# A minibinder against thioredoxin-dependent peroxiredoxin

Target, thioredoxin-dependent peroxiredoxin: MGDLELGDPAPDFTLEGTDGPFTLSEHRGERVVLLFYPGDDTTVCTKQFCAYRDAGDEVAQLDATLVGISTKDASSKAAFRAKYGLTTELLADPDADVAKAYGVYAKRLHMTKRTVFIVDAEGKIAHKHANPLSLSFDGVEDLRAALAEVPARASRGQ

Starting binder: SNFKRAIVKKMAKILYKKHFKDSPEAKKQYKRIMKEVDKHPKLVDALYKKVEMFDKNADDDDDDEDDQERAMFSKMIEIVIDFLAQQ

Structure prediction before any mutation:
């Protein structure tokens, strides 16, 4: 049961983050972009989160909550964010329980694979993308294109 | 050593041919691995440590063998990229 499909309920979780505890189910009513990544302070991961930092207002205009998730502990996340002045919230998954629940844990390597999920306003998986070599990352334009396919708010019963 | 380098090259070749032979970008990266391991003993050591970890964990009850192998190739490329960025 490792793979999530579009339309599946996104597994709920609570992780410590650079902006405090993050619980996915508390974000119903908005879209959440889950940015699973292999580890802090590597060339590709640094480029990824620096690109979001540098995009500033363009990230805000996505109108979605972005969080990065990898296996390093909370102090490592804080250090990585401070070292590069990053603006994206980073969540610590030290036991890899969330990566395993999302089917993105490379257990032979003890690391999280670079994978983007979008959770829609109803808490369902609406998008999943992994680059074939995991060497490139989804930039702001890629995230914008993916979000364009996902309703910004849950439907309201009238 | 020559032994470690041979093992690293064998792993890269197997993973590339099994999963990425139709990818021009992966071919470029595979050739980079093969070239740079001839030049840099410390790079060989770093890659060999990851080969050891990957082989040691091979007996897990995991149905995602192909995904694990693709992740290993990507990790080998990332190690080369990080190494070269620090030279």
């Amino acid at each position: 049961m490792g793979d999530l499909e579009l339309g599946d309920p996104a597994p709920d979780f609570t992780l410590e983050g650079t902006d405090g505890p993050f619980t996915l189910s508390e974000h119903r009513g908005e879209r959440v972009v889950l940015l699973f990544y292999p580890g802090d302070d590597t060339t590709v991961c640094t480029k990824q989160f620096c690109a979001y930092r540098d995009a500033g207002d363009e990230v805000a205009q996505l109108d979605a909550t972005l969080v990065g998730i990898s296996t390093k502990d909370a102090s490592s996340k804080a250090a990585f964010r401070a070292k590069y002045g990053l603006t994206t919230e980073l969540l610590a998954d030290p036991d890899a329980d969330v990566a395993k629940a999302y089917g993105v844990y490379a257990k032979r390597l003890h690391m999280t694979k670079r994978t983007v999920f979008i959770v829609d306003a109803e808490g369902k998986i609406a998008h999943k993308h992994a680059n074939p070599l995991s060497l490139s990352f989804d930039g702001v334009e890629d995230l914008r294109a993916a979000l364009a396919e996902v309703p910004a708010r849950a439907s309201r019963g009238q | 050593s020559n032994f470690k380098r041979a093992i690293v090259k064998k792993m890269a070749k197997i993973l590339y041919k099994k999963h990425f032979k139709d990818s021009p970008e992966a071919k470029k990266q595979y050739k980079r691995i093969m070239k740079e391991v001839d030049k840099h003993p410390k790079l060989v050591d770093a890659l060999y440590k990851k080969v050891e970890m990957f082989d040691k964990n091979a007996d897990d009850d995991d149905d995602d063998e192909d995904d694990q192998e693709r992740a290993m190739f990507s990790k080998m490329i990332e190690i080369v990229i990080d190494f070269l960025a620090q030279q």

All structures and effects on binding are computational predictions, not measurements.

## Contacts around target R108 and L133

Trial 1 made A26D/F54A/Q68L/D82S in the binder. A26 had touched target L133, F54 and Q68 had packed and hydrogen-bonded around target R108, and D82 had bonded to target T43. Under this variant, interaction was predicted to be strongly disfavoured. No reliable pose emerged, perhaps because several anchors changed at once.

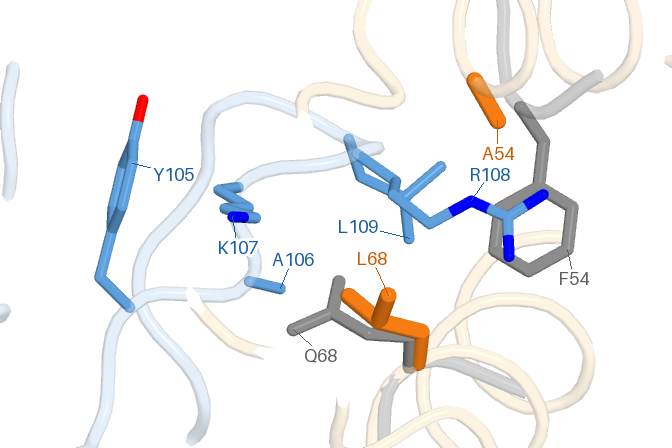
Q68L and F54A overlaid on the earlier pose near target Y105–L109, with old side chains gray, new ones orange and target residues blue. Here and below, any dashes link polar atoms that lie close in one sampled model; only those that persist from model to model count as bonds in the text.

Trial 2, A26I/A58K/S74Y/D82H, replaced A26 and S74 at target L133, A58 at the fringe of target R108, and D82 at target T42 and T43. The variant was expected to lose much of its affinity. Its placement was uncertain; larger side chains may have crowded L133.

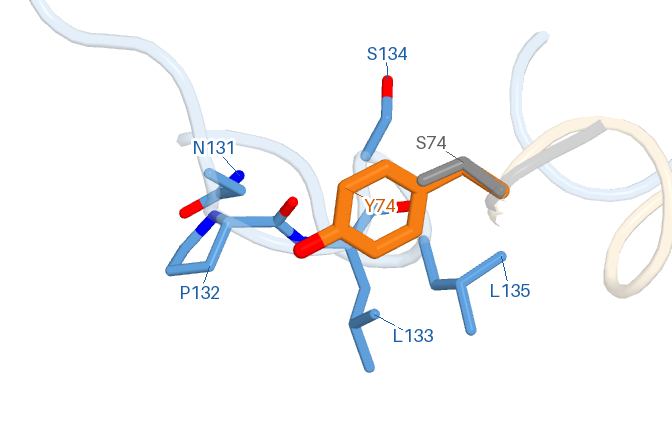
S74Y overlaid on the earlier pose near target N131–L135.

Trial 3 introduced D62R/Q68W. D62 had formed a salt bridge with target K107, and Q68 had bonded to the target backbone at K107 and R108. Per the model, the pair probably lowered affinity sharply. The complex had no dependable geometry. Arginine could have repelled K107, and tryptophan was unlikely to reproduce glutamine's hydrogen bonds.

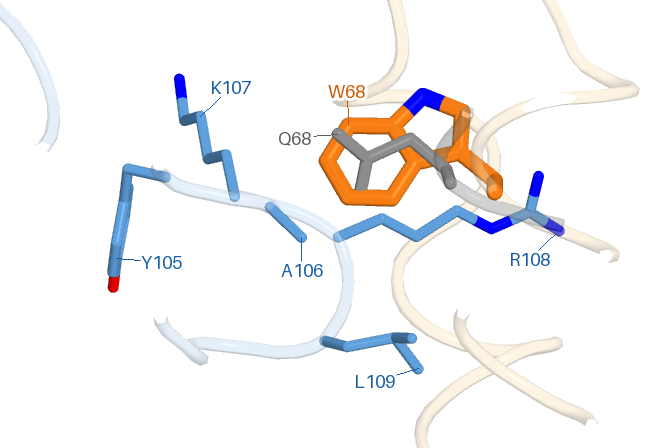
Q68W beside target Y105–L109.

Trial 4, F20M/N57Q, altered F20, which rested on target L133, and N57, which bonded to the backbone of target R108. Here predicted binding fell steeply. No convincing pose remained, although both substitutions were chemically mild. One extra methylene may have misplaced the amide at 57, or the ring at 20 may have mattered.

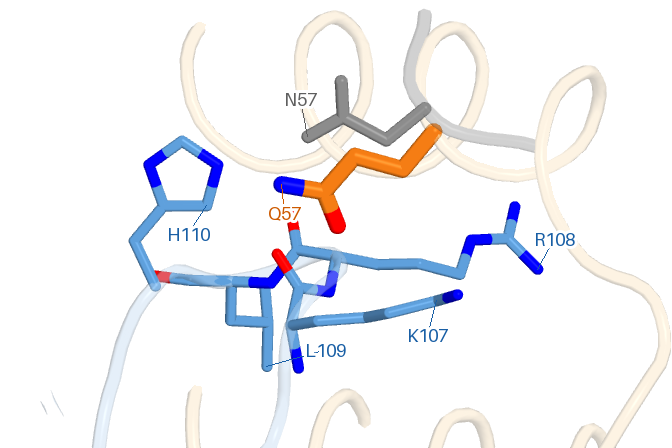
N57Q overlaid on the earlier pose near target K107–H110.

## The basic patch at target K107

Trial 5 made M53L/Q68E, where M53 had packed against target L109 and Q68 against target A106 and R108. As a result, predicted affinity was gained, and this variant became the running best. L53 retained its contact, while E68 kept the backbone hydrogen bonds and also packed on target K107. Binder D59 gained a salt bridge to K107. A carboxylate plausibly suited this positive surface, though leucine may have contributed.

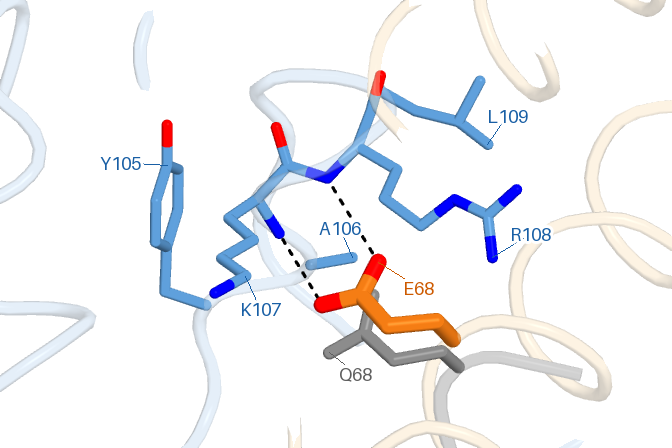
Q68E beside target Y105–L109.

Trial 6 was A58E/D59Y/D62T/A71Y. D59 and D62 had paired with target K107, while A58 had grazed target R108 and A71 had skimmed target A106, L109 and M111. The predicted interface was likely worse than that of the running best. Y71 packed more extensively, but Y59 and T62 made no lasting contact. Losing their salt bridges may have outweighed the added packing.

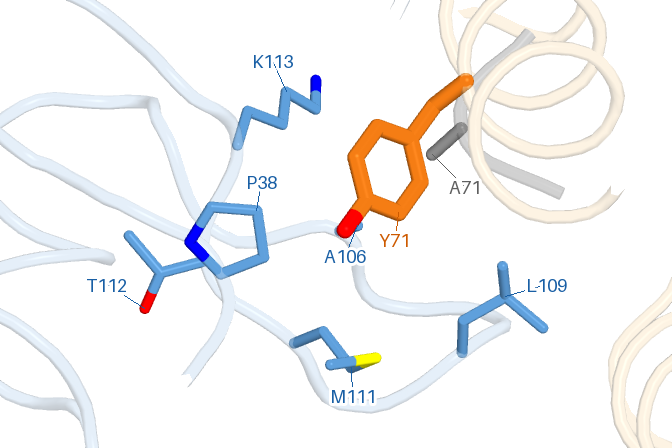
A71Y among target P38, A106, L109 and M111–K113.

## Binder helix 4 beside target L135

Trial 7, I77S/I81V, shortened I77, which lay on target L135, and I81, which lay on target T43. Under this variant, modelled interaction was heavily disfavoured. V81 reached both target residues, but S77 scarcely met L135, and salt bridges to target K107 and K113 disappeared. Reduced hydrophobic cover of L135 was a plausible cause.

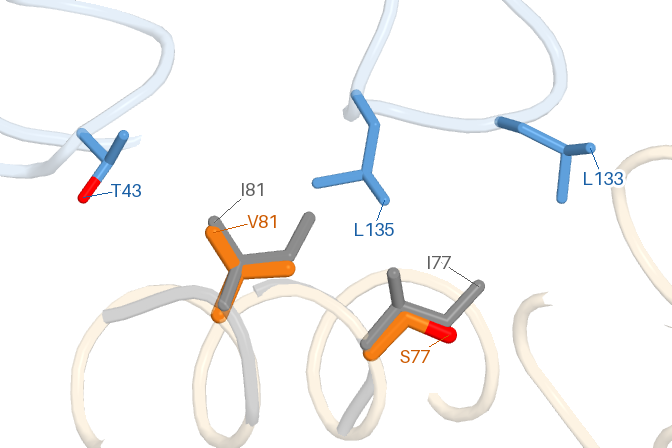
I77S and I81V near target T43, L133 and L135.

Trial 8 combined the same substitutions with two others, as S74A/I77S/E78M/I81V. S74 had bonded to the backbone of target P132 and touched target L133, and E78 had bonded to target T42. The variant was predicted to gain affinity and became the running best. A74 stayed on L133, S77 packed on target L135, and M78 spread across target P38, M111, S134 and L135. S74A and E78M, singly or together, had thus reversed the previous outcome, perhaps by supplying nonpolar surface that the shorter side chains lacked.

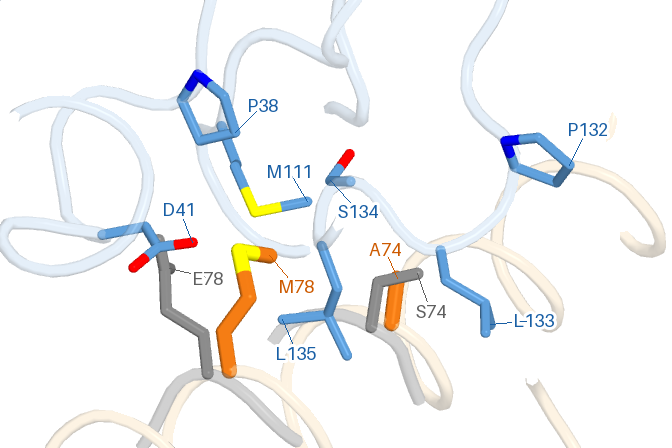
E78M and S74A near target P38, D41, M111 and P132–L135.

## Binder F54 and target R108

Trial 9 made E25Y/F54D. E25 had touched target L133, and F54 had packed against target R108 and L109, with a backbone hydrogen bond to R108. Per the model, affinity probably dropped a long way. The binder could not be placed with confidence. Aspartate offered R108 an opposite charge but presumably could not replace the ring's packing, although Y25 may also have interfered.

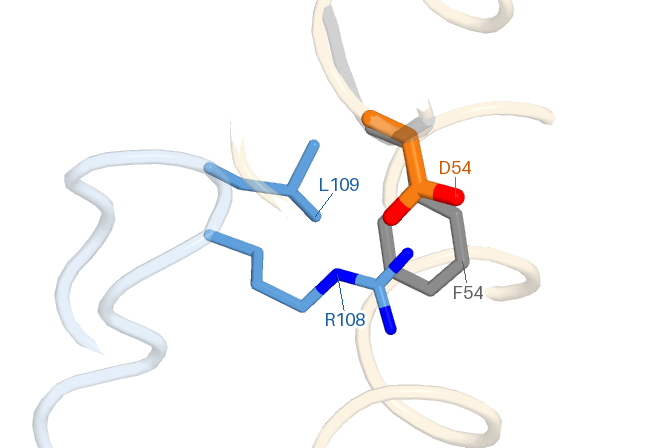
F54D overlaid on the earlier pose near target R108 and L109.

Trial 10, A26I/F54L/D67E/A71G, changed F54 again, along with A26 at target L133, the lightly touching A71, and D67, which paired with target K113. Here computed binding was greatly reduced. No trustworthy pose was available to explain this, though glycine could have destabilised helix 4.

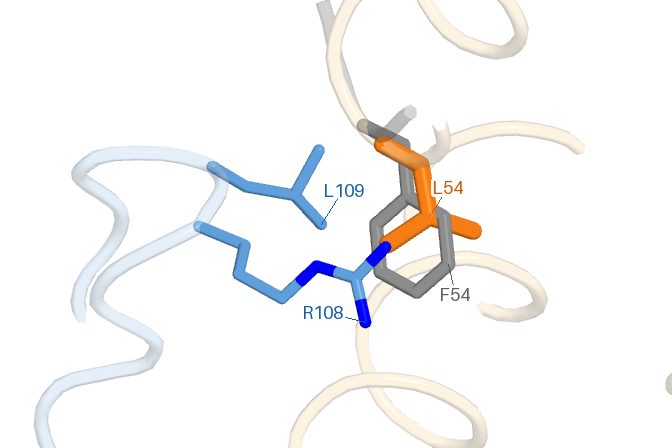
F54L overlaid on the earlier pose near target R108 and L109.

Trial 11 paired F54L with a substitution at S77, a neighbour of target L135, giving F54L/S77T. As a result, predicted affinity was lost. T77 still touched L135, and L54 held target R108 but not target L109. Every variant lacking F54 had fared worse, suggesting a preference for the ring, although none changed it alone.

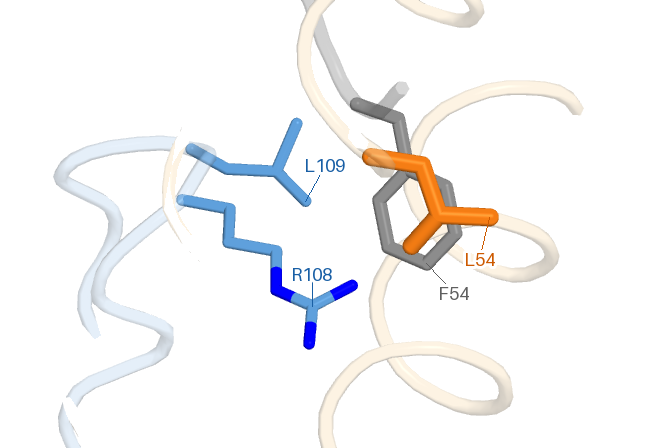
F54L beside target R108 and L109.

## The nonpolar patch at target L109 and M111

Trial 12, M72L/M78I, replaced M72 on target L109 and M78 on target P38, M111, S134 and L135. The predicted interface was about equal to that of the running best, which was retained. L72 kept its contact, whereas I78 touched only L135. Methionine's reach was apparently dispensable, or was offset by L72 or a new salt bridge between binder E65 and target R108.

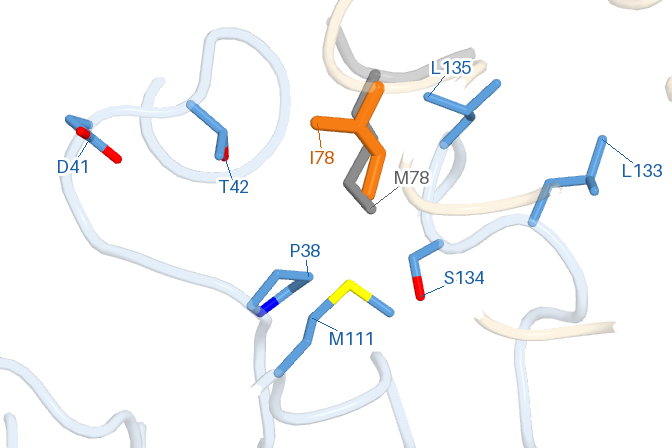
M78I near target P38, D41, T42, M111 and L133–L135.

Trial 13 made D59P/K75L. D59 had by then only brushed target K107, while K75 had paired with target D40 and packed on target L109 and M111. Under this variant, predicted interaction was essentially unaffected, and neither substitution was kept. L75 preserved the packing, P59 met target R108, and binder D63 paired with K107. Lysine's hydrocarbon stem may have mattered more than its charge.

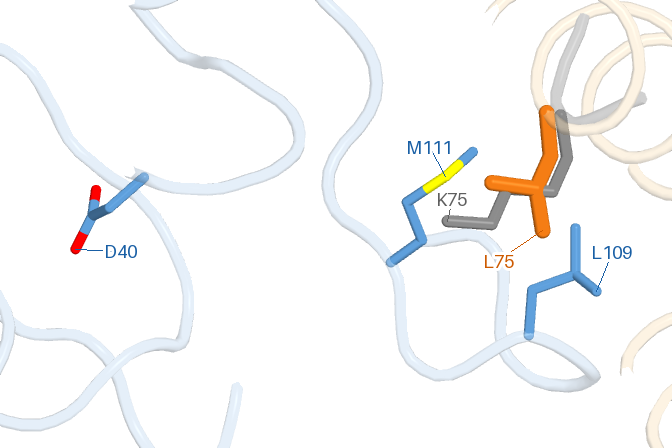
K75L near target D40, L109 and M111.

Trial 14, A71L/K75H, altered K75 and A71, which lay loosely over target A106, L109 and M111. The variant was expected to lose considerable affinity. L71 packed on A106 and L109, and H75 kept the packing without the salt bridge, but binder M78 lost target P38 and M111. Trials 12 and 13 had tolerated similar losses, so the contacts did not explain so large a decline.

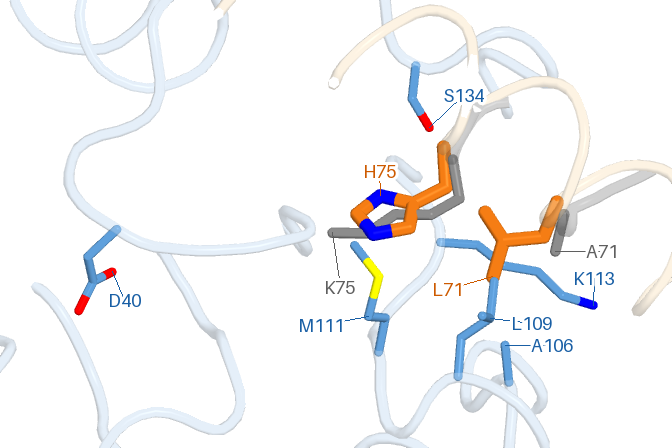
A71L and K75H near target D40, A106, L109, M111, K113 and S134.

Trial 15 was E68N/R70I/F73Y/A85P. E68 had engaged target A106 through R108, F73 had rested on target L133, and R70 and A85 had grazed target P132 and T43, respectively. Per the model, the set probably lowered affinity. N68 kept the backbone bonds but packed only on R108, I70 packed on P132, Y73 stayed on L133, and P85 made no stable contact. Lost charge at 68 or a proline in the helix could have been responsible.

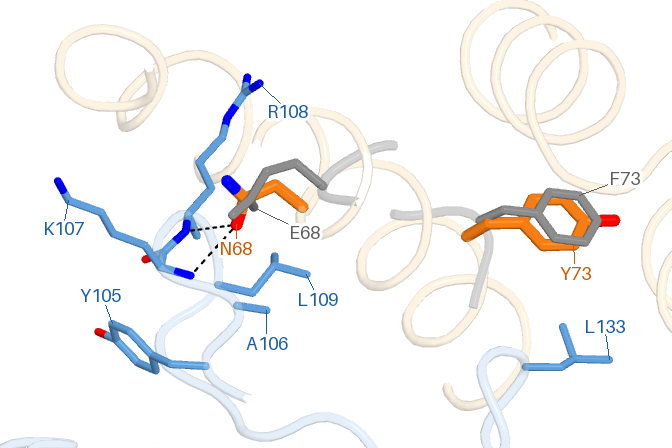
E68N and F73Y near target Y105–L109 and L133.

Trial 16 introduced K50P/M72L. K50 no longer had a persistent target contact, and M72 lay on target L109. Here predicted binding rose, making this the running best. L72 remained on L109, P50 brushed it, and binder L53 regained it as binder K75 let go. The nonpolar residues may have settled better around L109, but neither substitution was tested alone.

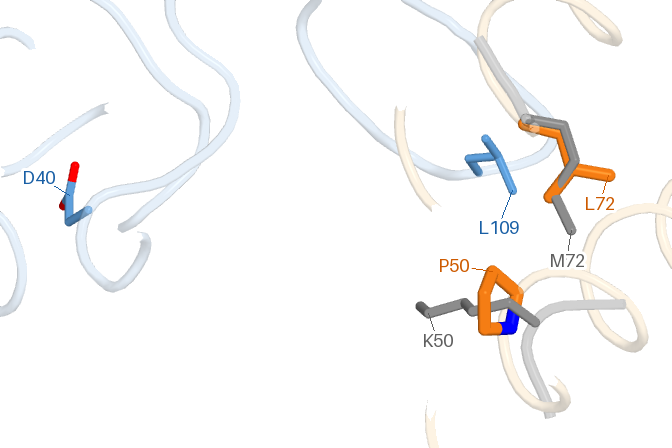
M72L and K50P near target D40 and L109.

Trial 17 made L53I/D62F/D67N/L72R. L53 and L72 had covered target L109, D62 had paired with target K107 and R108, and D67 with target K113. As a result, much predicted affinity was lost. I53 left L109 and R72 hardly reached it, while F62 merely packed on K107 and N67 hydrogen-bonded to K113. Hydrophobic packing and charge complementarity had probably both suffered.

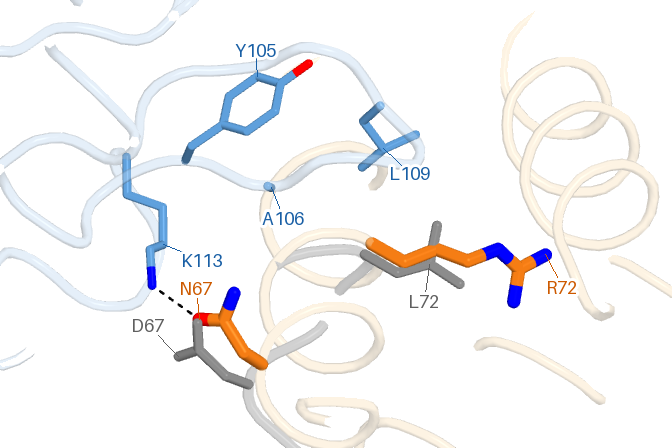
D67N and L72R near target Y105, A106, L109 and K113.

## The rim of the interface

Trial 18, Q29A/D59K, replaced Q29, which touched target L135, and D59, which had no regular partner. The predicted interface was likely on a par with that of the running best, which stood. A29 only grazed L135 and K59 remained unengaged, suggesting that both positions were peripheral.

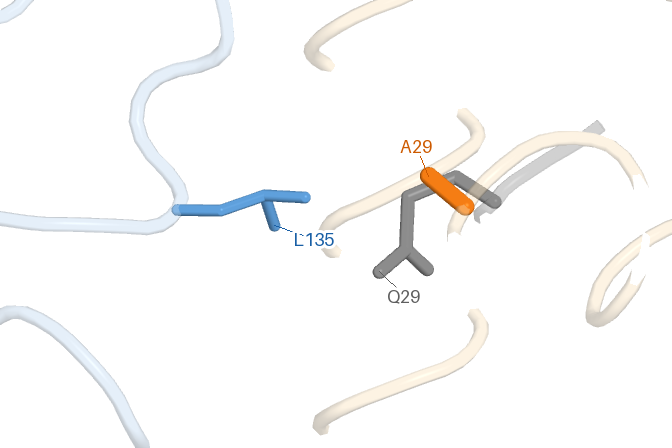
Q29A beside target L135.

## What the target wants from a binder

The best design came from trial 16 and carried K50P/M53L/Q68E/M72L/S74A/I77S/E78M/I81V. Its predicted binding was far better than that of the starting design, with a confidently modelled interface.

Final binder: SNFKRAIVKKMAKILYKKHFKDSPEAKKQYKRIMKEVDKHPKLVDALYKPVELFDKNADDDDDDEDDEERALFAKMSMIVVDFLAQQ

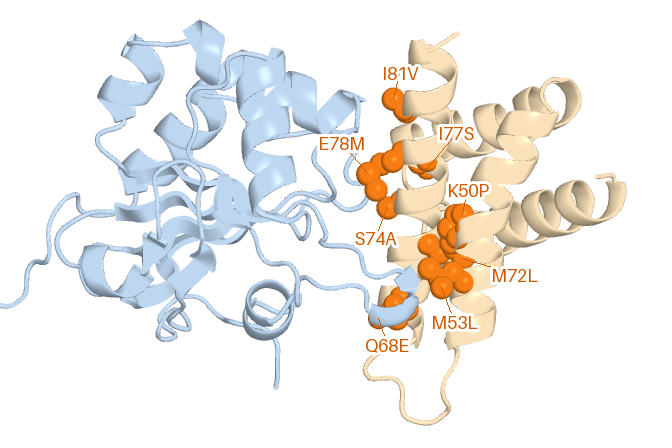
The final complex, with the target pale blue, the binder pale orange and side chains that differ from the start as orange spheres.

The predictions favoured acidic binder residues at 62, 67 and 68 facing target K107, R108 and K113, with E68 and N57 hydrogen-bonding to the target backbone. They also favoured F54 against target R108 and leucines at 53 and 72 over target L109.

Around target L133 and L135, the preferred binder combined F20 and F73, alanines at 26 and 74, and a nonpolar residue at 78, while D82 bonded to target T43. Binder positions 29 and 59 appeared tolerant, and 75 accepted leucine.

The predictions argued against removing the acids at 62, 67 and 68, replacing F54 or A71, and shortening 77 and 81 together without the accompanying substitutions at 74 and 78. Because every trial changed several residues, these preferences for individual positions remained inferences.